Client: What are the two proteins here, and how does the starting design sit?

Consultant: The target is a MoaD/ThiS family protein from a Chloroflexota bacterium, part of a family of small sulfur-carrier proteins.

Target sequence: MKTIRLFATIREIAGTKTLTVPFQDGETVRDLIRSIAGIHPEIGAKLLGDDGQLSNLIHVYVSGRNVEWLNGLDTVIRESDEVLLVPPTAGG

The binder is a 64-residue minibinder.

Starting design: MSPLERALRIVLRTLEEMIRKGKTKRFKDEIIMTYLGFIDLAEERGYPDIARKIAEALMKVLKQ

This is the structural model for those sequences.
């Protein structure tokens, strides 16, 4: 199981500050999104665009780094990593 | 050193000082959101080493 921290409006969508989802050490962001979608389809749908790529509606941070600057959906997540879901900066 | 690089290093030192003084808990969520923004800026502007250092410091806040 992996606990994911939610921020700002994502907390309002989920009704909680965290989600706990099925996950194994060494899986990827893609695997994590699949697990999120299985428990909370609305959040899962906002994480992927219609083309199956990461959307710009919710940013995924792995240990403080936006996965857009890593390997995107193929970014590997370790058990010790902190995972955050954060909406993009307003006004931009 | 560019003015942006200098500013990012000041931002890092500020977070490290807040952690050392125990001053991160009161506004933890705001600190996290703010410093994620600085990490993204550092990556965007070509300072990935500074981004990594800020992220390492921010992990200490997340584990409180």
């Amino acid at each position: 199981m992996k606990t994911i921290r939610l921020f700002a409006t994502i907390r309002e969508i989920a009704g909680t500050k965290t989600l706990t989802v099925p996950f194994q050490d060494g899986e990827t962001v893609r695997d994590l999104i699949r697990s999120i979608a299985g428990i909370h389809p609305e959040i899962g749908a906002k994480l992927l665009g219609d083309d199956g790529q990461l959307s710009n509606l919710i940013h995924v941070y792995v240990s403080g780094r936006n996965v857009e600057w890593l390997n995107g959906l193929d970014t590997v997540i370790r058990e010790s990593d902190e995972v955050l879901l954060v909406p993009p900066t307003a006004g931009g | 050193m560019s003015p942006l690089e200098r500013a990012l290093r000041i931002v890092l030192r500020t977070l490290e000082e807040m952690i050392r003084k125990g001053k991160t808990k009161r506004f933890k969520d705001e600190i996290i959101m703010t410093y994620l923004g600085f990490i993204d800026l550092a990556e965007e502007r070509g300072y990935p080493d500074i981004a990594r250092k800020i992220a390492e410091a921010l992990m200490k806040v997340l584990k409180q």

The binder's second and third helices lie against the target. From helix 2, D29 pairs its charge with target R11 and touches target F7, beside I32 and M33. Further along, L36 and I39 rest on the loop at target G64, D40 hydrogen-bonds to target Y61, and E43 and E44 reach target W69, with E43 also bridging to target R65. From helix 3, A55 lies close to target G64 and R65, M59 to target S63 and E82, and L62 to target E82 and L84. One visible blemish is K28, whose positive charge sits near target R5. All of this, structures and outcomes alike, is computed by a structural model: plausible, but not tested by experiment.

Client: Take D40S first, on binder helix 2. It swaps an acidic side chain for a small, uncharged one.

Consultant: The modelled interaction gets weaker, so the starting design remains the best design so far. D40 hydrogen-bonds to target Y61 and lies against its ring; S40 only grazes that tyrosine. The shorter side chain probably cannot keep both contacts.

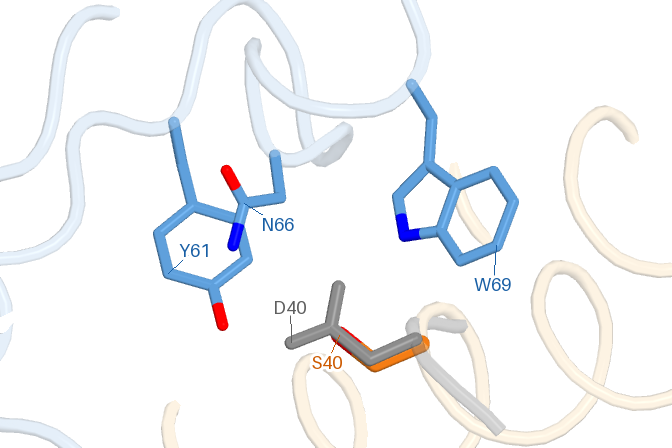
D40S on the binder, old side chain in gray and new one in orange, with target residues Y61, N66 and W69 in blue. Dashes in these pictures mark polar contacts in a single prediction; the text counts only contacts that most of the models share.

Client: What about E44K, which reverses a charge on helix 2?

Consultant: Here the modelled interaction gets stronger, and E44K is carried forward. Both E44 and K44 lie against target W69, so the listed contacts don't account for the gain. The change of charge is the obvious difference, though that alone doesn't show whether losing the negative or adding the positive matters.

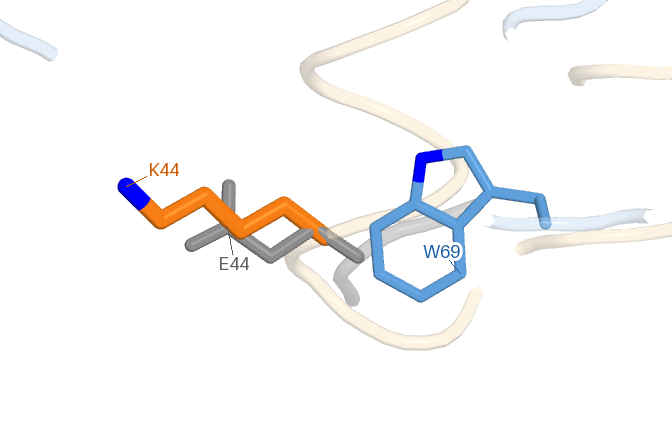
E44K on the binder, with target residue W69.

Client: On helix 3, L62I keeps the same atoms in a different, branched shape. How does it fare?

Consultant: It is predicted to bind more strongly, and joins E44K in the best design so far. The backbone at 62 keeps its hydrogen bond to target R5, and the side chain still covers target E82 and L84. Only the leucine's packing against R5 disappears, which doesn't explain an improvement.

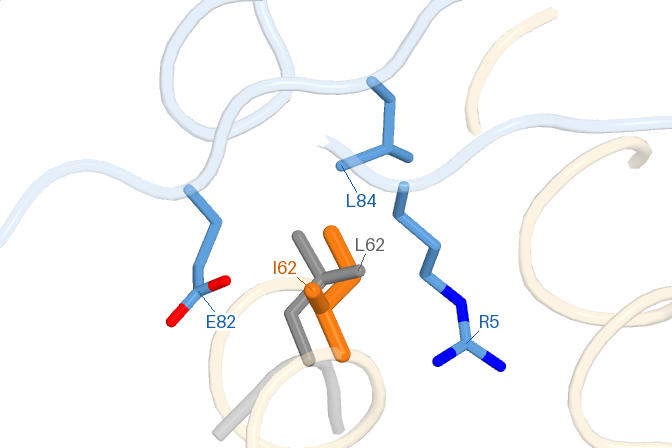
L62I on the binder, with target residues R5, E82 and L84.

Client: The next candidate carries two mutations, D40V on helix 2 and A55N on helix 3.

Consultant: The modelled interaction gets much weaker, and the pair is dropped. The model no longer places the binder with any confidence, so there are no new contacts to interpret. What is at stake is D40's hold on target Y61 and A55's close fit against target G64. This candidate can't say which mutation does the damage.

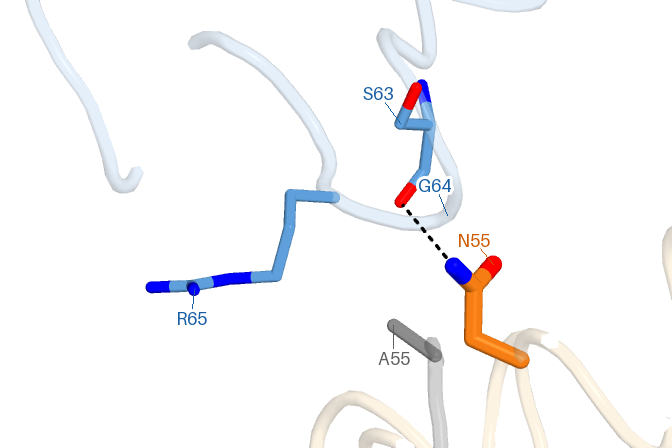
A55N on the binder, from the candidate that also carries D40V, with target residues S63, G64 and R65.

Client: And D29N, which removes a charge but barely changes the size?

Consultant: Weaker, by the prediction, so D29 stays. N29 still touches target F7, but the salt bridge from D29 to target R11 is gone. Losing the negative charge opposite an arginine is the likely reason.

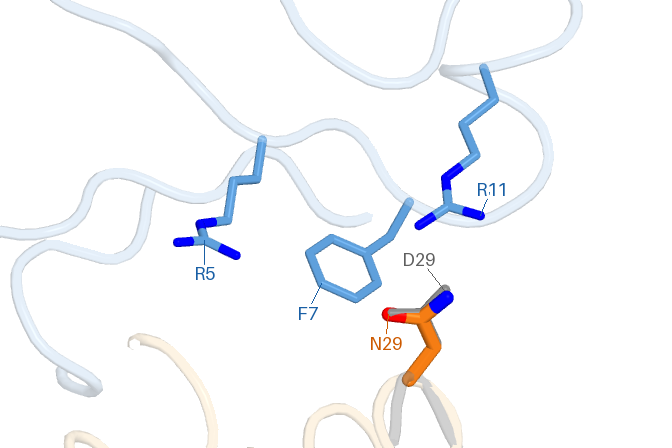
D29N on the binder, with target residues R5, F7 and R11.

Client: I39L, on helix 2, is another swap between greasy side chains of equal size.

Consultant: This one makes the modelled interaction much weaker, and I39 is kept. I39 packs against target G64, whereas L39 only skims G64 and R65. Since size and greasiness hardly differ, side-chain shape is the probable cause.

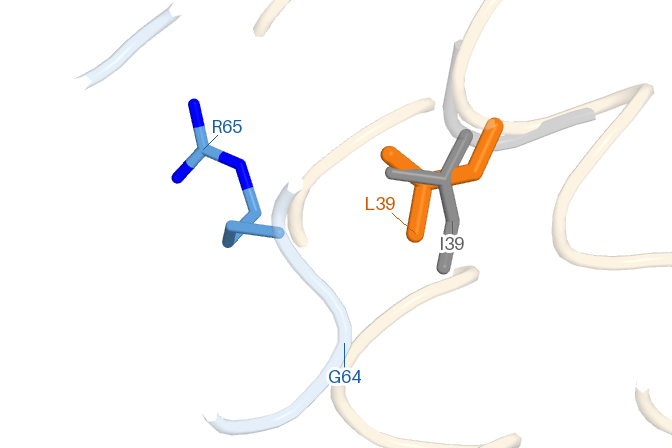
I39L on the binder, with target residues G64 and R65.

Client: Then E43Y, trading an acid for an aromatic ring on helix 2.

Consultant: The modelled interaction gets stronger, and Y43 enters the best design so far. E43 has a salt bridge to target R65 and a contact with target W69. Y43 gives up the salt bridge but packs against both residues. Nearby, binder D40 gains a hydrogen bond to W69, at the price of sitting close to the like charge of target E68, and I39's packing on G64 fades. The broad ring covering both target side chains plausibly outweighs the lost charge pair.

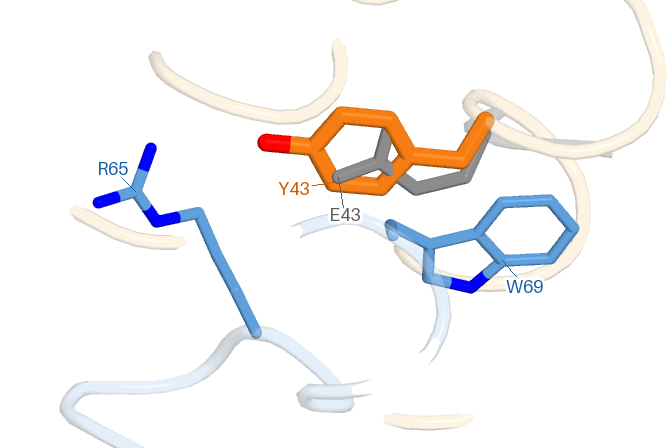
E43Y on the binder, with target residues R65 and W69.

Client: Another double: L36D on helix 2, with I62L returning position 62 to leucine.

Consultant: The prediction drops sharply, and neither mutation is kept. The model loses its confident placement of the binder. L36 normally packs against target Y61 and G64, and a charged aspartate is a poor replacement for a greasy side chain there. Leucine at 62 is tolerated in the starting design, so L36D is the likelier culprit, but the two are not separated.

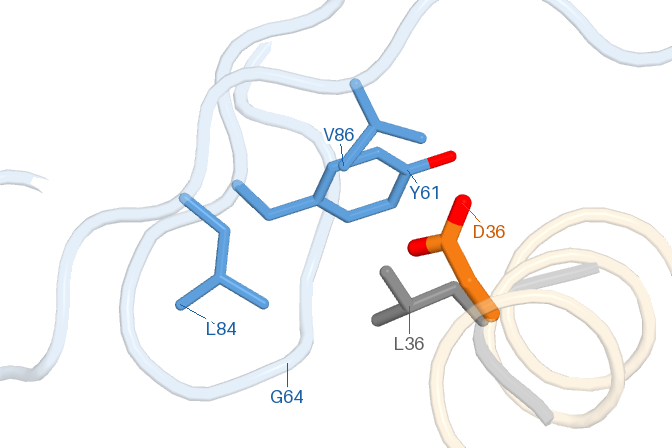
L36D on the binder, from the candidate that also carries I62L, laid onto the earlier design's pose, with target residues Y61, G64, L84 and V86.

Client: D29P and R52Y come together next, one on each helix.

Consultant: The modelled interaction gets weaker, so both are left out. P29 touches target F7 and R11 but has no charge to pair with R11. Y52 packs on target R65, which R52 merely brushes, and binder K63 picks up a hydrogen bond to the backbone of target S80. Those gains don't rescue the candidate. The lost salt bridge is a reasonable suspect, since D29N loses it too, but the share of each mutation is unknown.

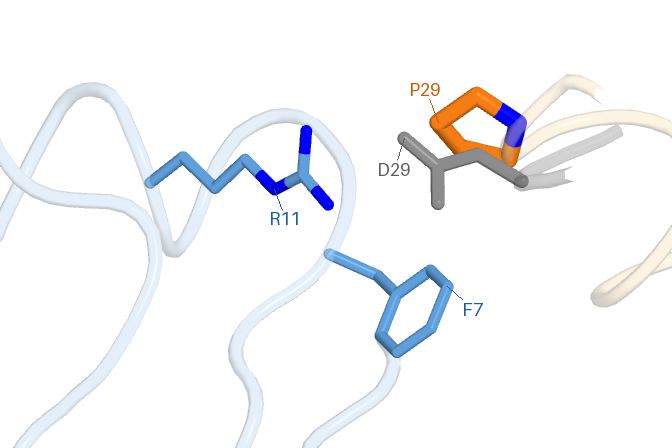
D29P on the binder, from the candidate that also carries R52Y, with target residues F7 and R11.

Client: What does A55N do by itself?

Consultant: Alone, it still makes the modelled interaction much weaker, and A55 stays. N55 keeps touching target G64 and even adds a hydrogen bond to the backbone of target S63, while binder D40 loses its hydrogen bond to W69. A larger, polar side chain probably suits this close contact poorly, despite the extra bond. It also shows that A55N is enough to spoil a design without D40V.

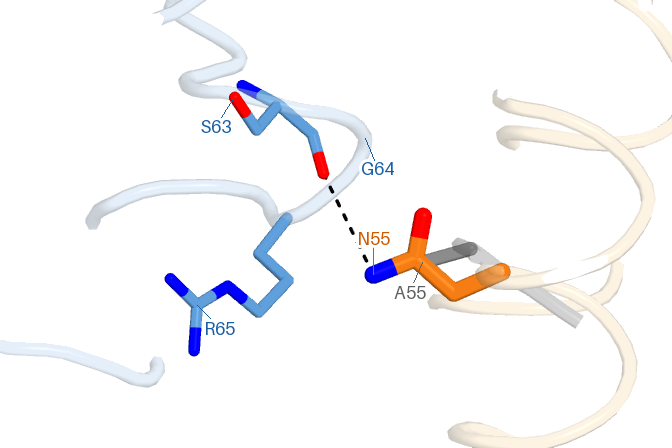
A55N alone on the binder, with target residues S63, G64 and R65.

Client: M59H, on helix 3, replaces a long, flexible side chain with a polar ring.

Consultant: Much weaker again in the model, so M59 remains. M59 packs on target S63 and E82. H59 makes a hydrogen bond to E82 but loses that packing, and the bond doesn't appear to make up for it.

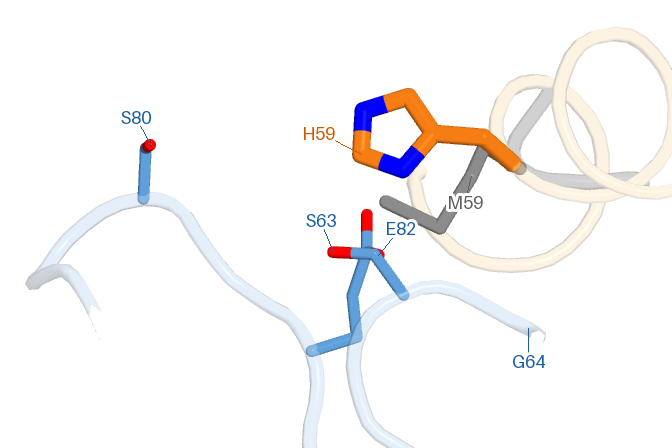
M59H on the binder, with target residues S63, G64, S80 and E82.

Client: Position 44 returns with K44L, a greasy side chain in place of the lysine.

Consultant: The modelled interaction holds about level, and K44 stays in the best design so far. L44 packs on target W69 just as K44 does. With lysine and leucine matching, the earlier gain from E44K looks more like relief from a negative charge than a need for a positive one.

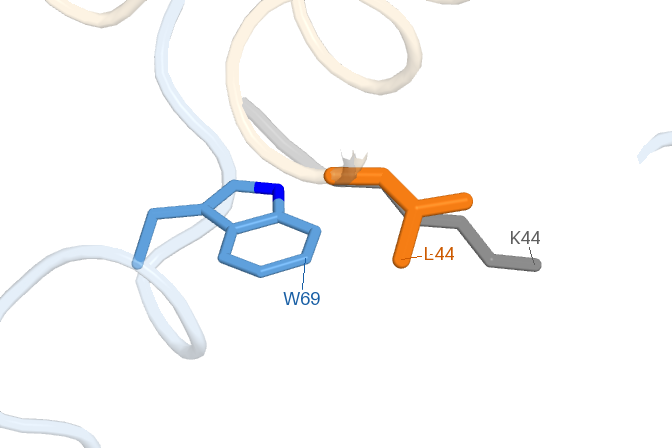
K44L on the binder, with target residue W69.

Client: If a tyrosine works at 43, how about Y43W, a larger aromatic?

Consultant: The modelled interaction gets much weaker, and Y43 is retained. W43 still packs on target W69 but no longer on R65, and binder D40 loses its hydrogen bond to W69. An aromatic ring isn't sufficient here; tryptophan's greater bulk may fit less well.

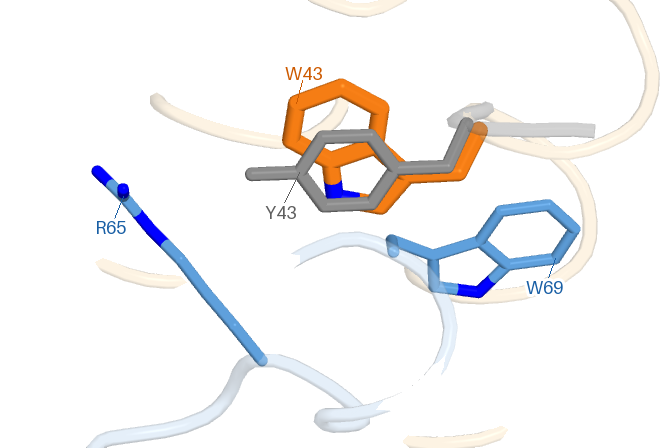
Y43W on the binder, with target residues R65 and W69.

Client: I32A trims a side chain on helix 2.

Consultant: That costs a great deal in the prediction, and I32 is kept. A32 still touches target F7, and binder I39 and I62 pick up contacts elsewhere. The likely problem is that alanine offers much less greasy surface to the phenylalanine.

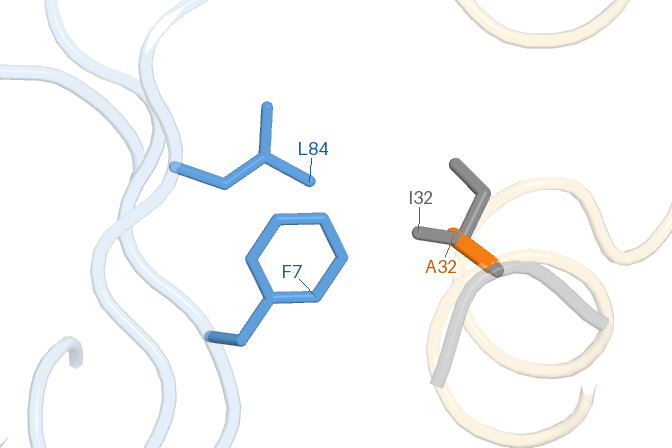
I32A on the binder, with target residues F7 and L84.

Client: I39V shortens position 39 slightly, and R52K comes with it, keeping the positive charge.

Consultant: The modelled interaction gets stronger, and both mutations are carried forward. I39 is only grazing target G64 in this background, while V39 packs on target R65. K52 brushes R65 as lightly as R52 does. The clearer change in contact is at 39, but the gain belongs to the pair until they are tried apart.

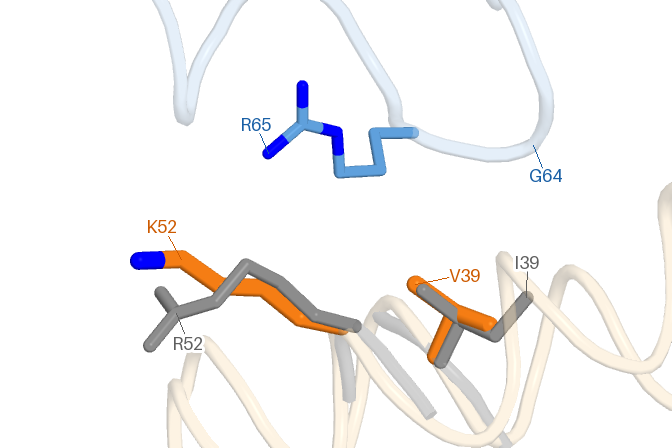
I39V and R52K on the binder, with target residues G64 and R65.

Client: L36Y puts an aromatic ring where the leucine is.

Consultant: It is predicted to be far weaker, with no confident placement of the binder, so L36 stays. L36 packs on target Y61 and G64, and tyrosine is larger and carries a polar hydroxyl. Either feature could be the trouble.

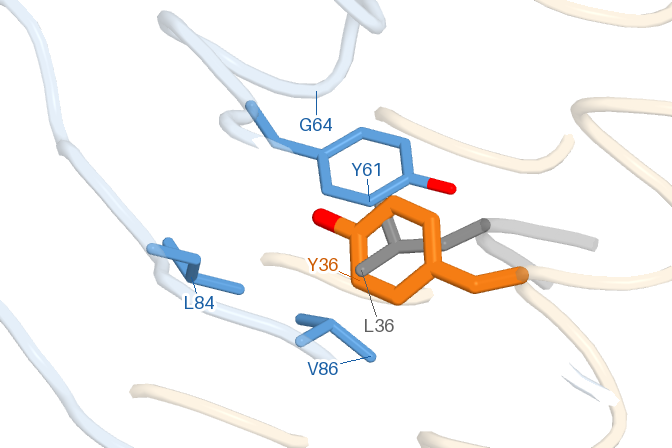
L36Y on the binder, with target residues Y61, G64, L84 and V86.

Client: Next, I31M and M33A together, both on helix 2.

Consultant: The modelled interaction gets much weaker, and neither is adopted. Residue 31 has no steady target contact before or after. M33 packs on target F7, A8 and V86, and A33 reaches none of them. Losing that greasy contact is the likely cause, though I31M is not ruled out.

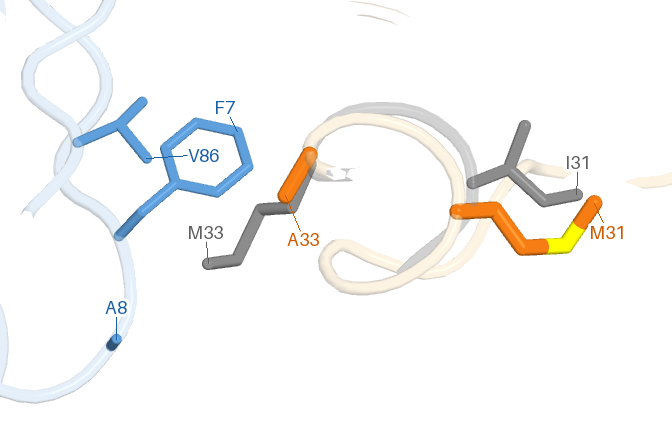
M33A and I31M on the binder, with target residues F7, A8 and V86.

Client: And Y43V, replacing the ring with a small greasy side chain?

Consultant: Much weaker, by the prediction, so Y43 stays. V43 keeps a contact with target W69 but, like W43, loses the one with R65. Valine is probably too small to cover both.

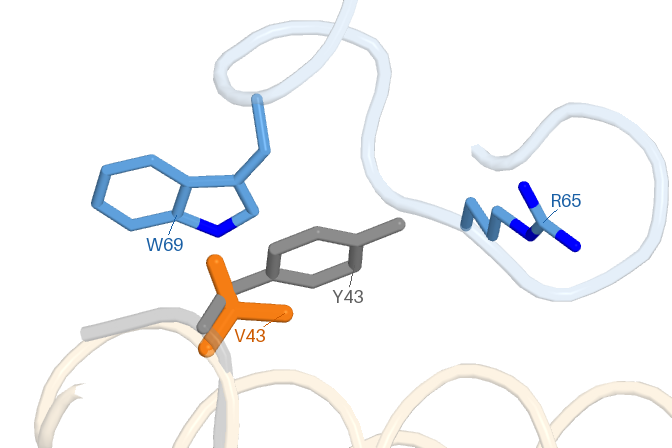
Y43V on the binder, with target residues R65 and W69.

Client: Which design comes out on top overall?

Consultant: The one carrying I39V, E43Y, E44K, R52K and L62I. Its modelled interaction is far stronger than the starting design's, and its pose is confident.

Final design: MSPLERALRIVLRTLEEMIRKGKTKRFKDEIIMTYLGFVDLAYKRGYPDIAKKIAEALMKVIKQ

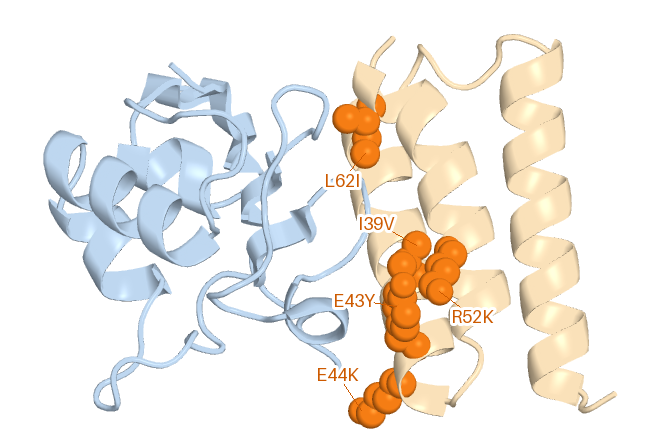
The whole final complex, target in pale blue and binder in pale orange, with the side chains that differ from the starting design as orange spheres.

Client: So what does this target want from a binder?

Consultant: The predictions favor a greasy stretch on helix 2. I32 and M33 cover target F7, with M33 also reaching A8 and V86, and L36 sits on Y61 and G64. Trimming I32 is costly, and so is the pair that includes M33A. At 36, tyrosine fails alone and aspartate fails in a pair, so leucine is the safe choice.

Around that stretch, they favor an aspartate at 29 to meet target R11, and one at 40 to hold Y61. Position 43 wants a tyrosine that spans R65 and W69; glutamate is weaker, and tryptophan and valine are much weaker. At 44, lysine and leucine serve equally well, and glutamate is best avoided.

Beside the G64 loop, 39 suits a branched side chain: leucine does badly, and valine does well, though only tested alongside R52K. On helix 3, keep 55 small, since asparagine there is harmful even with an added hydrogen bond. Keep methionine at 59 for its packing on S63 and E82, and prefer isoleucine at 62, for reasons the contacts leave open. The broader caution is that a new hydrogen bond, as at 55 or 59, is not predicted to repay a lost close fit.